Designing a nanobody against a MafI family immunity protein

A tyrosine stands among glutamates on a helical face of the target, a MafI family immunity protein from Leeuwenhoekiella, setting an aromatic ring in an acidic surface.

Target sequence: MFADSLKTKIKELTKEILTDDWKANYSNKNTKSLGIQDAELIISDFLEHREYTCAFEHLEYVISETETQLTGEQAQKMEKLGLSLKMK

Starting nanobody (VHH) sequence: QVQLVESGGGLVQAGGSLRLSCAASGSLSDFNVVGWYRQAPGKQREVVATSSRRPYALYADSVKGRFTISRDNDKNTVDLQMNNLKPEDTADYYCRARQFRGGSGTLDYWGQGTQVTVSS

Predicted structure:
Amino acid sequence: MFADSLKTKIKELTKEILTDDWKANYSNKNTKSLGIQDAELIISDFLEHREYTCAFEHLEYVISETETQLTGEQAQKMEKLGLSLKMK
Amino acid sequence: QVQLVESGGGLVQAGGSLRLSCAASGSLSDFNVVGWYRQAPGKQREVVATSSRRPYALYADSVKGRFTISRDNDKNTVDLQMNNLKPEDTADYYCRARQFRGGSGTLDYWGQGTQVTVSS
């Protein structure tokens, strides 16, 4: 899998999960975890520096810390990305 | 099952330094995020610093520039170097390790805590 493909997939999945509704429900209320309110900035910064594993791991962290429910499709995308990144 | 044991707490004068250490009974390399939390008497537990598997860390605003978290996967330790300590840093300090896959299946371990007292 080429780096541009990983960047695009992580970026798109992040936007799909961390929506405006997500932000209204979680980021302003979660004061016990770091890196939630600025999650998209952190992920974007990692992607721009080609740190794709760091970007993906921060997305995982955010989902876990906020107990965000994923659709079956989103969960499959997360699992597939995780496997692809471990092969690197 | 991983156990986390903190050490290095004690009494220190304001302006001083202290290094906390968290030893894990299992491999810390299996954990996505490790971190330090603290709880002062009568207050809610709050995050102090977290470290990912990669060399990046996040800090609470109140400790930025004074505290440094470091992870040593060979020694299975997570340390917190605390410099320029203030009376407001007085608290029980707890180590936490988390493992998650795809944002689900979370494992969450806490240590027993170590007391830090900063005198004026």

Every structure and binding effect here is predicted by computation, not measured. Numbering runs sequentially along each chain, without an antibody scheme.

That tyrosine is target Tyr61, and binder Val33 and Phe100 start out resting against it. Binder Val47 and Leu58 meet target Leu34. The binder's CDR2 loop covers target Phe46, Thr53, Cys54 and His58, while CDR3 reaches target Glu60, Ser64 and Glu65. All swaps are made in the binder, on the best design so far, called the baseline, and only an improvement is carried forward.

1. Could threonine 106 to valine, with aspartate 108 to serine, cost the binder some of its grip? Yes, the predicted grip loosens greatly. Neither original CDR3 residue touches the target steadily, and the variant cannot be placed reliably, so the contacts do not explain the loss.

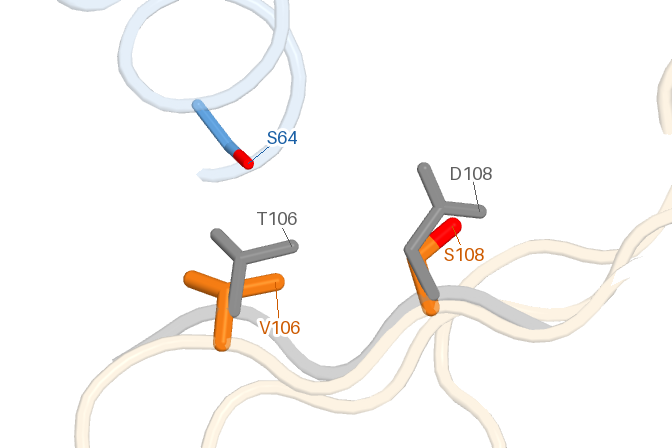
Threonine 106 to valine and aspartate 108 to serine, laid onto the earlier pose, with old side chains gray, new ones orange and target Ser64 blue. These views use one predicted model apiece and draw its polar contacts as dashes; the description keeps to bonds found in a majority of the models.

2. Does the design with tyrosine 56 to phenylalanine and glycine 102 to asparagine bind more tightly than the baseline? Yes, it is predicted to bind more tightly, and it becomes the baseline. Without its hydroxyl, the CDR2 ring gives up a hydrogen bond to target His58 but lies against target Ile42 as well as Phe46. In CDR3, Asn102 keeps glycine's backbone hydrogen bond to target Glu60 and adds contact with target Met78. Binder Arg101 also sheds a close approach to the like charge of target Lys86, though binder Arg54 leaves target Thr53. Fuller packing may explain the gain, but neither swap can be credited alone.

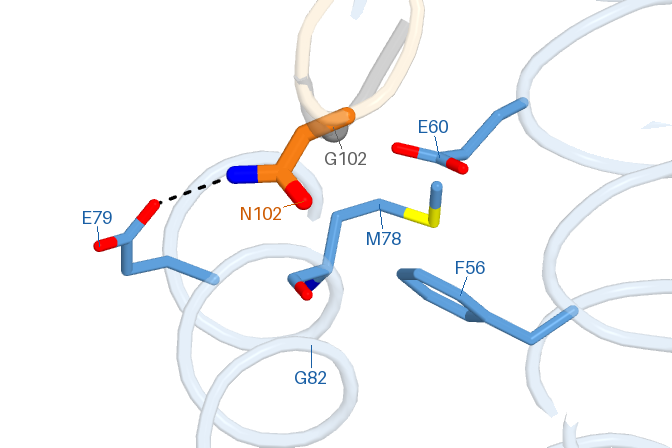
Glycine 102 to asparagine, with target Glu60, Met78 and Glu79.

3. How does asparagine 32 to arginine, with phenylalanine 56 to isoleucine, stack up against the baseline? Far behind it in predicted binding. Asn32 in CDR1 only grazes target Glu60, whereas binder Phe56 covers target Ile42 and Phe46. Branched isoleucine may fit that nonpolar patch less well than a flat ring, but the variant's placement is uncertain, and the arginine could also be responsible.

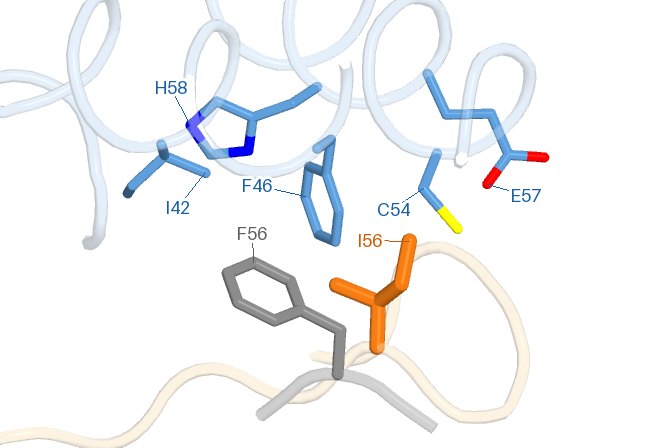
Phenylalanine 56 to isoleucine, with target Ile42, Phe46 and His58.

4. Could tyrosine 59 to asparagine and glycine 103 to threonine weaken the binder's hold? Yes, the modelled hold is much weaker. Position 59 in CDR2 just brushes target Leu34 either way. In CDR3, Gly103 makes a backbone-to-backbone hydrogen bond with target Ser64, while Thr103 merely skims target Ala75. The binder also loses three links: Arg54's salt bridge to target Glu57, Asn102's bond to target Glu60 and Thr106's bond to target Ser64. A side chain at 103 may force the loop into another shape.

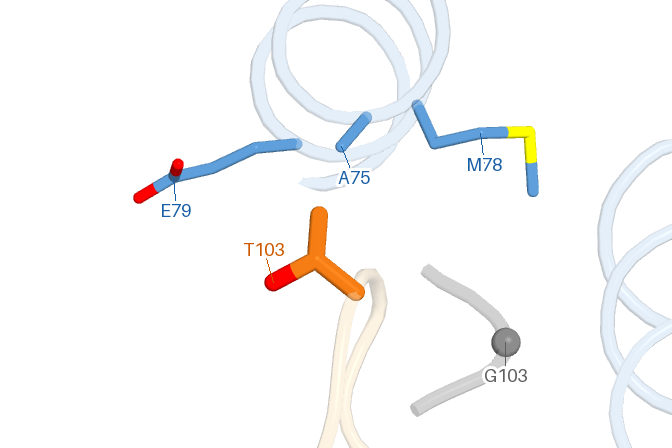
Glycine 103 to threonine, with the old binder laid onto the new pose beside target Ala75, Met78 and Glu79.

5. With arginine 54 to glycine and glycine 103 to proline, is binding tighter than the baseline's? No; computed binding is far weaker. Arg54 in CDR2 lies along target Cys54 and pairs its charge with target Glu57, which glycine cannot do. Proline restricts the backbone where Gly103 bonds to target Ser64. Either could hurt, and no dependable pose emerges to distinguish them.

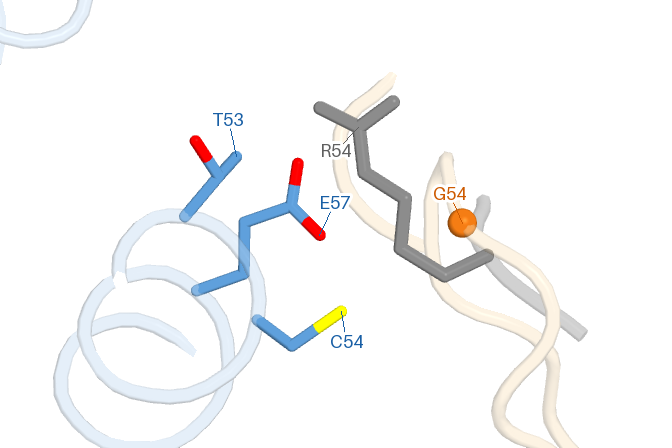
Arginine 54 to glycine, with target Thr53, Cys54 and Glu57.

6. Where do phenylalanine 56 to arginine and asparagine 102 to serine leave the design relative to the baseline? Far behind on predicted binding. The new contacts are uncertain, but arginine would bring a charge to nonpolar target Ile42 and Phe46, and serine may be too short to reach target Met78 as asparagine does.

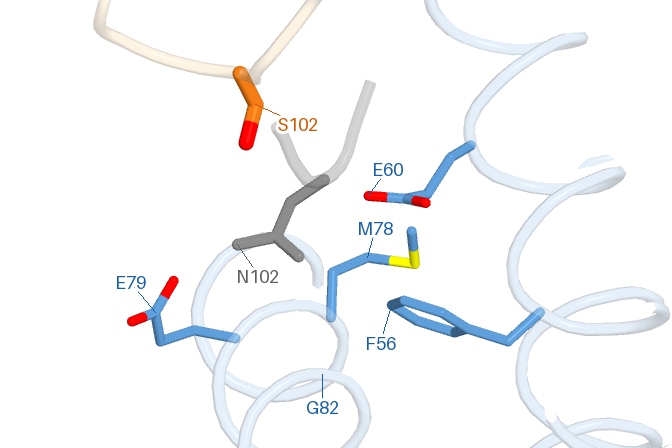
Asparagine 102 to serine, laid onto the earlier pose beside target Glu60 and Met78.

7. Could phenylalanine 100 to glutamine and glycine 103 to valine loosen the grip? Yes, the predicted grip slackens sharply. Phe100 in CDR3 spans target Glu60, Tyr61 and Ser64, while Gln100 keeps only Ser64. Val103 loses glycine's backbone bond and finds no steady partner. The same three links vanish as in design 4, and a new salt bridge from binder Arg96 to target Glu65 apparently cannot compensate. The missing ring and a more crowded loop may both matter.

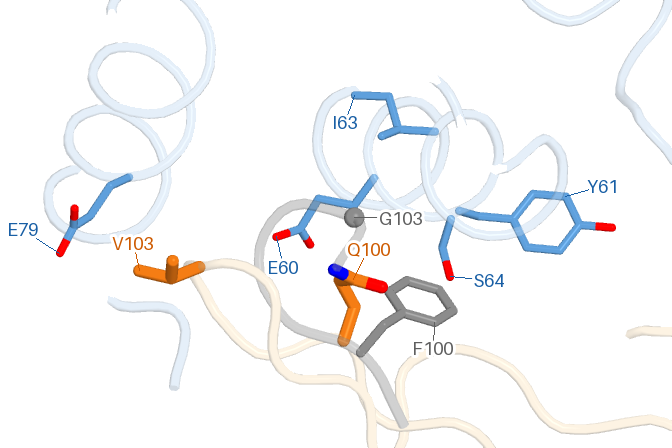
Phenylalanine 100 to glutamine and glycine 103 to valine, with target Glu60, Tyr61 and Ser64.

8. Does phenylalanine 56 to leucine, with glycine 103 to alanine, give tighter binding than the baseline? No; binding is expected to be much weaker. Leu56 still meets target Ile42 and Phe46, so the visible losses lie in CDR3. Binder Ala103 and Thr106 no longer bond to target Ser64, and Asn102 leaves target Glu60 and Met78. Even a methyl group at 103 may disturb the loop, although leucine could share the blame.

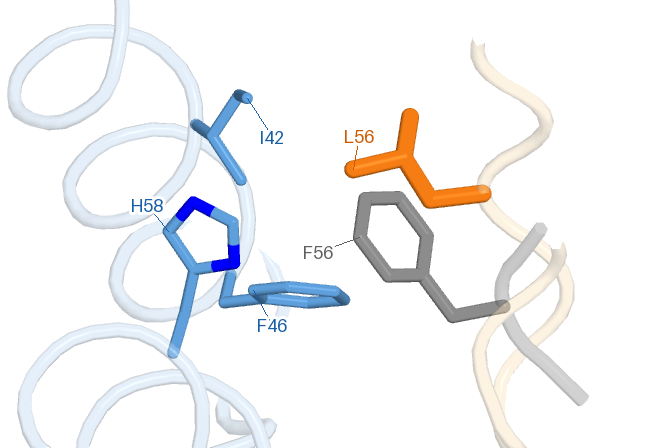
Phenylalanine 56 to leucine, with target Ile42, Phe46 and His58.

9. How does glycine 103 to tyrosine, with threonine 106 to arginine, compare with the baseline? It trails badly in modelled binding. Tyr103 hydrogen-bonds to target Glu60 and nestles against target Leu70, Ala75, Met78 and Glu79. However, glycine's bond to target Ser64 is gone, Arg106 touches that serine without threonine's hydrogen bond, and binder Asn102 loses both its partners. The new contacts seem to displace a more favorable arrangement.

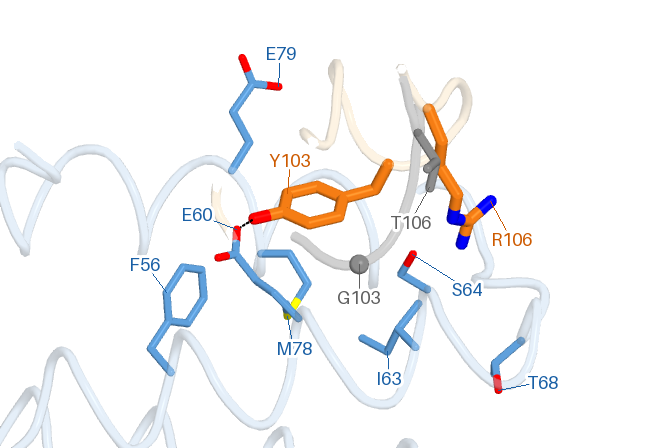
Glycine 103 to tyrosine and threonine 106 to arginine, with the old binder laid onto the new pose beside target Glu60, Ser64 and Met78.

10. Could proline 55 to glycine and threonine 106 to valine cost the binder some grip? No, the predicted grip tightens, and this design becomes the baseline. Position 55 in CDR2 has no steady contact before or after, and Val106 trades threonine's hydrogen bond to target Ser64 for a glancing touch. The contacts do not explain the gain, though glycine might let CDR2 settle more comfortably. The same valine appears in design 1, suggesting that the loss there comes from replacing Asp108 or from the different surrounding sequence.

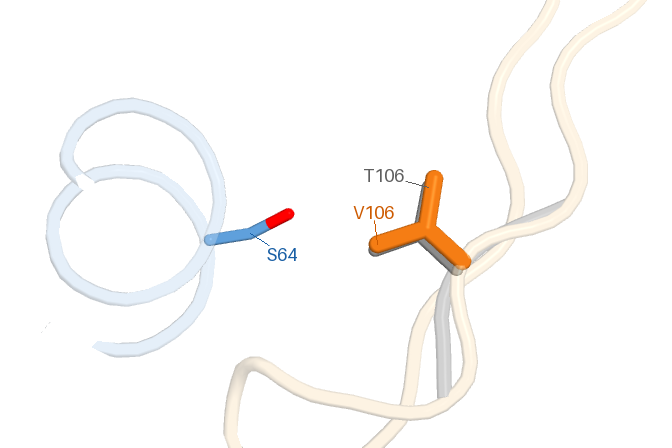
Threonine 106 to valine, with target Ser64.

11. Does the design with phenylalanine 56 to tyrosine and serine 104 to glycine bind more tightly than the baseline? No; predicted binding falls steeply. Tyr56 keeps the ring against target Ile42 and Phe46, and position 104 in CDR3 has no steady partner either way. Yet binder Asn102 parts from target Glu60 and Met78, so Ser104 may help by supporting the loop's shape.

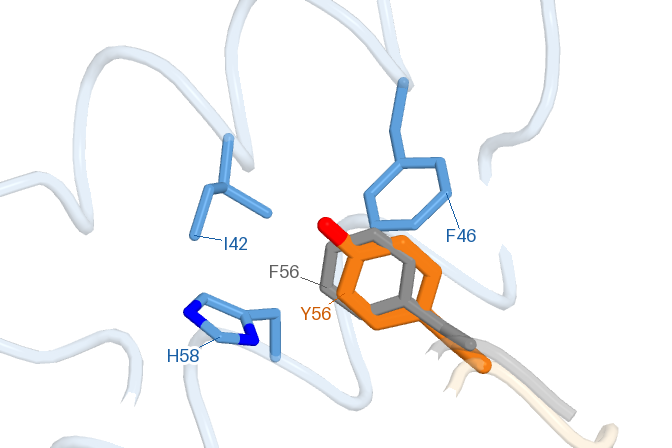
Phenylalanine 56 to tyrosine, with target Ile42, Phe46 and His58.

12. How does leucine 58 to phenylalanine, with tyrosine 59 to lysine, stack up against the baseline? Far behind it in computed binding. In CDR2, Leu58 sits against target Leu34, which Tyr59 only brushes. A larger ring might crowd the leucine pair, or lysine might unsettle the binder locally, but the variant cannot be positioned well enough to tell.

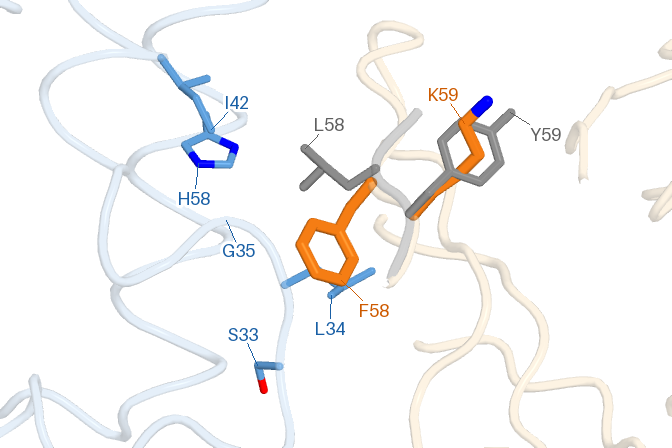
Leucine 58 to phenylalanine and tyrosine 59 to lysine, laid onto the earlier pose beside target Leu34, Gly35 and Ile42.

13. Could arginine 53 to serine and arginine 54 to leucine weaken the hold? Yes, the predicted hold weakens greatly. In the baseline, both CDR2 arginines form salt bridges with target Glu57, and Arg54 also lies across target Thr53 and Cys54. No reliable pose is found, plausibly because neither replacement can answer the glutamate's negative charge.

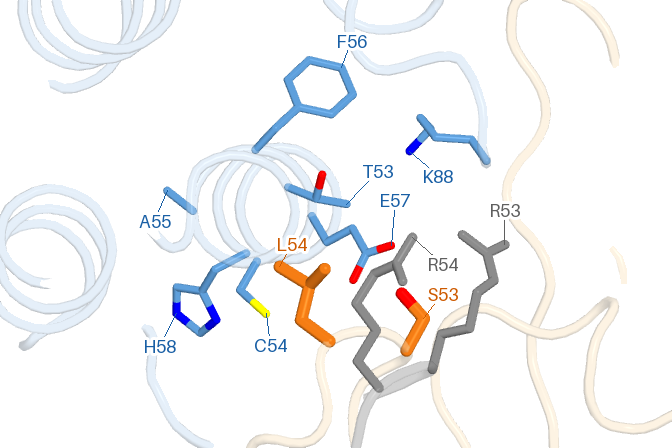
Arginine 53 to serine and arginine 54 to leucine, laid onto the earlier pose beside target Thr53, Cys54 and Glu57.

14. With arginine 98 to glutamine and serine 104 to glycine, is binding tighter than the baseline's? No; modelled binding is far weaker. Arg98 in CDR3 hydrogen-bonds to target Ser64 and forms a salt bridge with target Glu65. Neutral Gln98 manages only a hydrogen bond to that glutamate, although binder Arg96 takes up a salt bridge there. Binder Asn102 loses its contacts as in design 11, which shares Gly104, so the lost charge cannot be blamed alone.

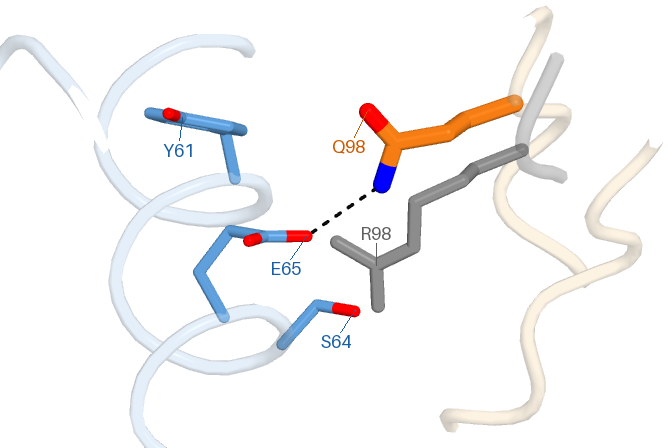
Arginine 98 to glutamine, with target Tyr61, Ser64 and Glu65.

15. How do phenylalanine 56 to arginine and glycine 103 to histidine fare against the baseline? Far behind it in predicted binding. Arginine again seems a poor match for target Ile42 and Phe46. Gly103 now only skims target Glu60, Ile63 and Ser64, and histidine would add bulk there. Both are inferences, since the variant has no trustworthy placement.

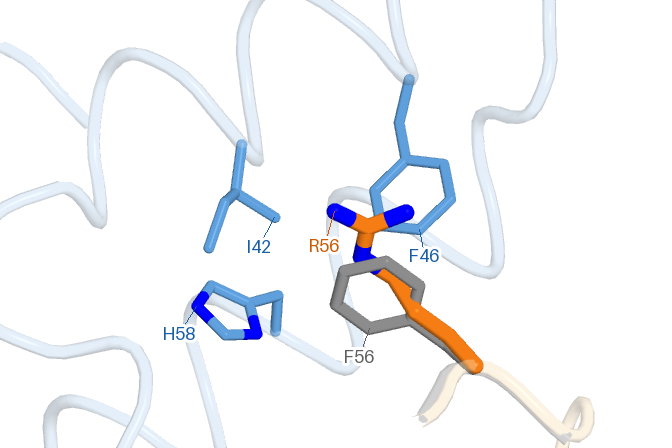
Phenylalanine 56 to arginine, laid onto the earlier pose beside target Ile42, Phe46 and His58.

16. Could arginine 54 to leucine and serine 104 to glycine cost the binder some grip? Yes, the computed grip is much looser. Leu54 keeps contact with target Thr53 and Cys54 but loses target Glu57. Position 104 still has no steady contact, yet binder Arg98 drops its bond to target Ser64, and Asn102 leaves target Glu60 and Met78. Asn102 detaches in every Gly104 design, which supports an indirect role for the serine.

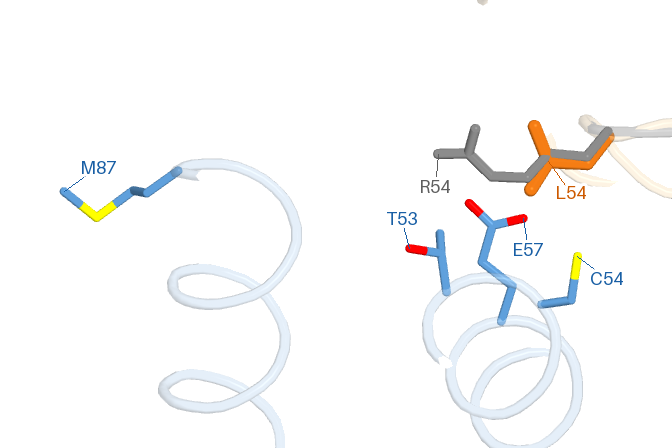
Arginine 54 to leucine, with target Thr53, Cys54 and Glu57.

17. Does phenylalanine 56 to tyrosine, with asparagine 102 to glycine, give tighter binding than the baseline? No; binding is predicted to be far weaker. This reverses the swaps of design 2. Tyr56 meets target Ile42 and Phe46 without recovering its bond to target His58, while Gly102 holds neither target Glu60 nor Met78. The result supports binder Phe56 and Asn102 as a pair without separating their contributions.

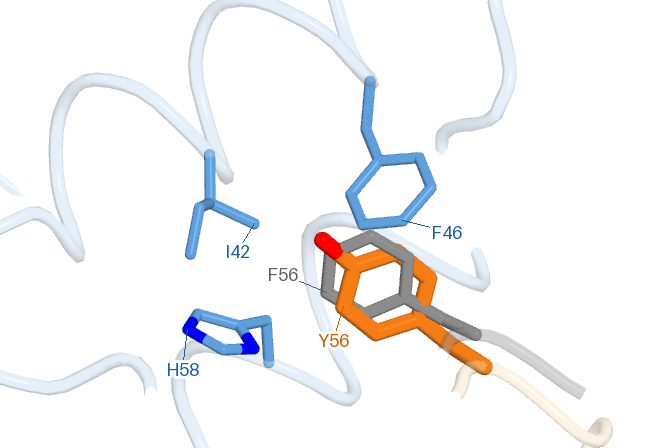
Phenylalanine 56 to tyrosine, beside target Ile42, Phe46 and His58.

18. How does arginine 54 to tyrosine, with phenylalanine 56 to tyrosine, stack up against the baseline? A long way behind in modelled binding. Both tyrosines make backbone hydrogen bonds with target Glu57, and Tyr56 bonds to target His58 but leaves target Ile42. Arg54's salt bridge is gone, and the pose shifts: binder Val33 and Phe100 come off target Tyr61, and Asn102 loses its bond to target Glu60. New contacts, from binder Tyr37 to target Glu65 and binder Leu58 to target Tyr61, apparently do not repay those losses.

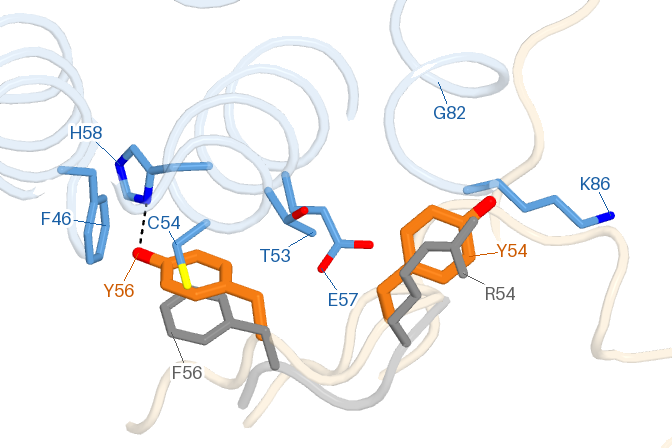
Arginine 54 to tyrosine and phenylalanine 56 to tyrosine, with the old binder laid onto the new pose beside target Phe46, Glu57 and His58.

The best overall is design 10, which carries proline 55 to glycine, tyrosine 56 to phenylalanine, glycine 102 to asparagine and threonine 106 to valine. It is predicted to bind far better than the start, with moderate confidence in the modelled interface.

Final sequence: QVQLVESGGGLVQAGGSLRLSCAASGSLSDFNVVGWYRQAPGKQREVVATSSRRGFALYADSVKGRFTISRDNDKNTVDLQMNNLKPEDTADYYCRARQFRNGSGVLDYWGQGTQVTVSS

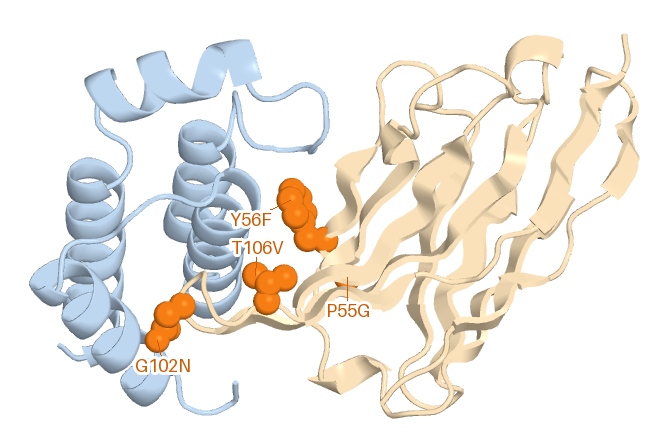
The whole final complex, with the target pale blue, the binder pale orange and the side chains that differ from the start as orange spheres.

The predictions favor a binder that meets this target's glutamates with positive charge and its nonpolar patches with hydrophobic side chains. That means arginines at 53 and 54 for target Glu57, and at 98 for target Glu65. It also means phenylalanine at 56 for target Ile42 and Phe46, Phe100 and Val33 for target Tyr61, and aliphatic Val47 and Leu58 for target Leu34. In CDR3, they favor Asn102 against target Met78, with its backbone bonded to target Glu60, a bond missing from every losing design that can be placed. Binder Gly55 and Val106 are favored together, for reasons the contacts leave open.

The predictions argue against any side chain at binder position 103, glycine at 104, charge at 56, and removing the arginines that pair with the glutamates. Because every design changes two residues, these preferences are inferred from recurring patterns. The clearest is that added contacts do not improve predicted binding when they come at the cost of CDR3's existing hold.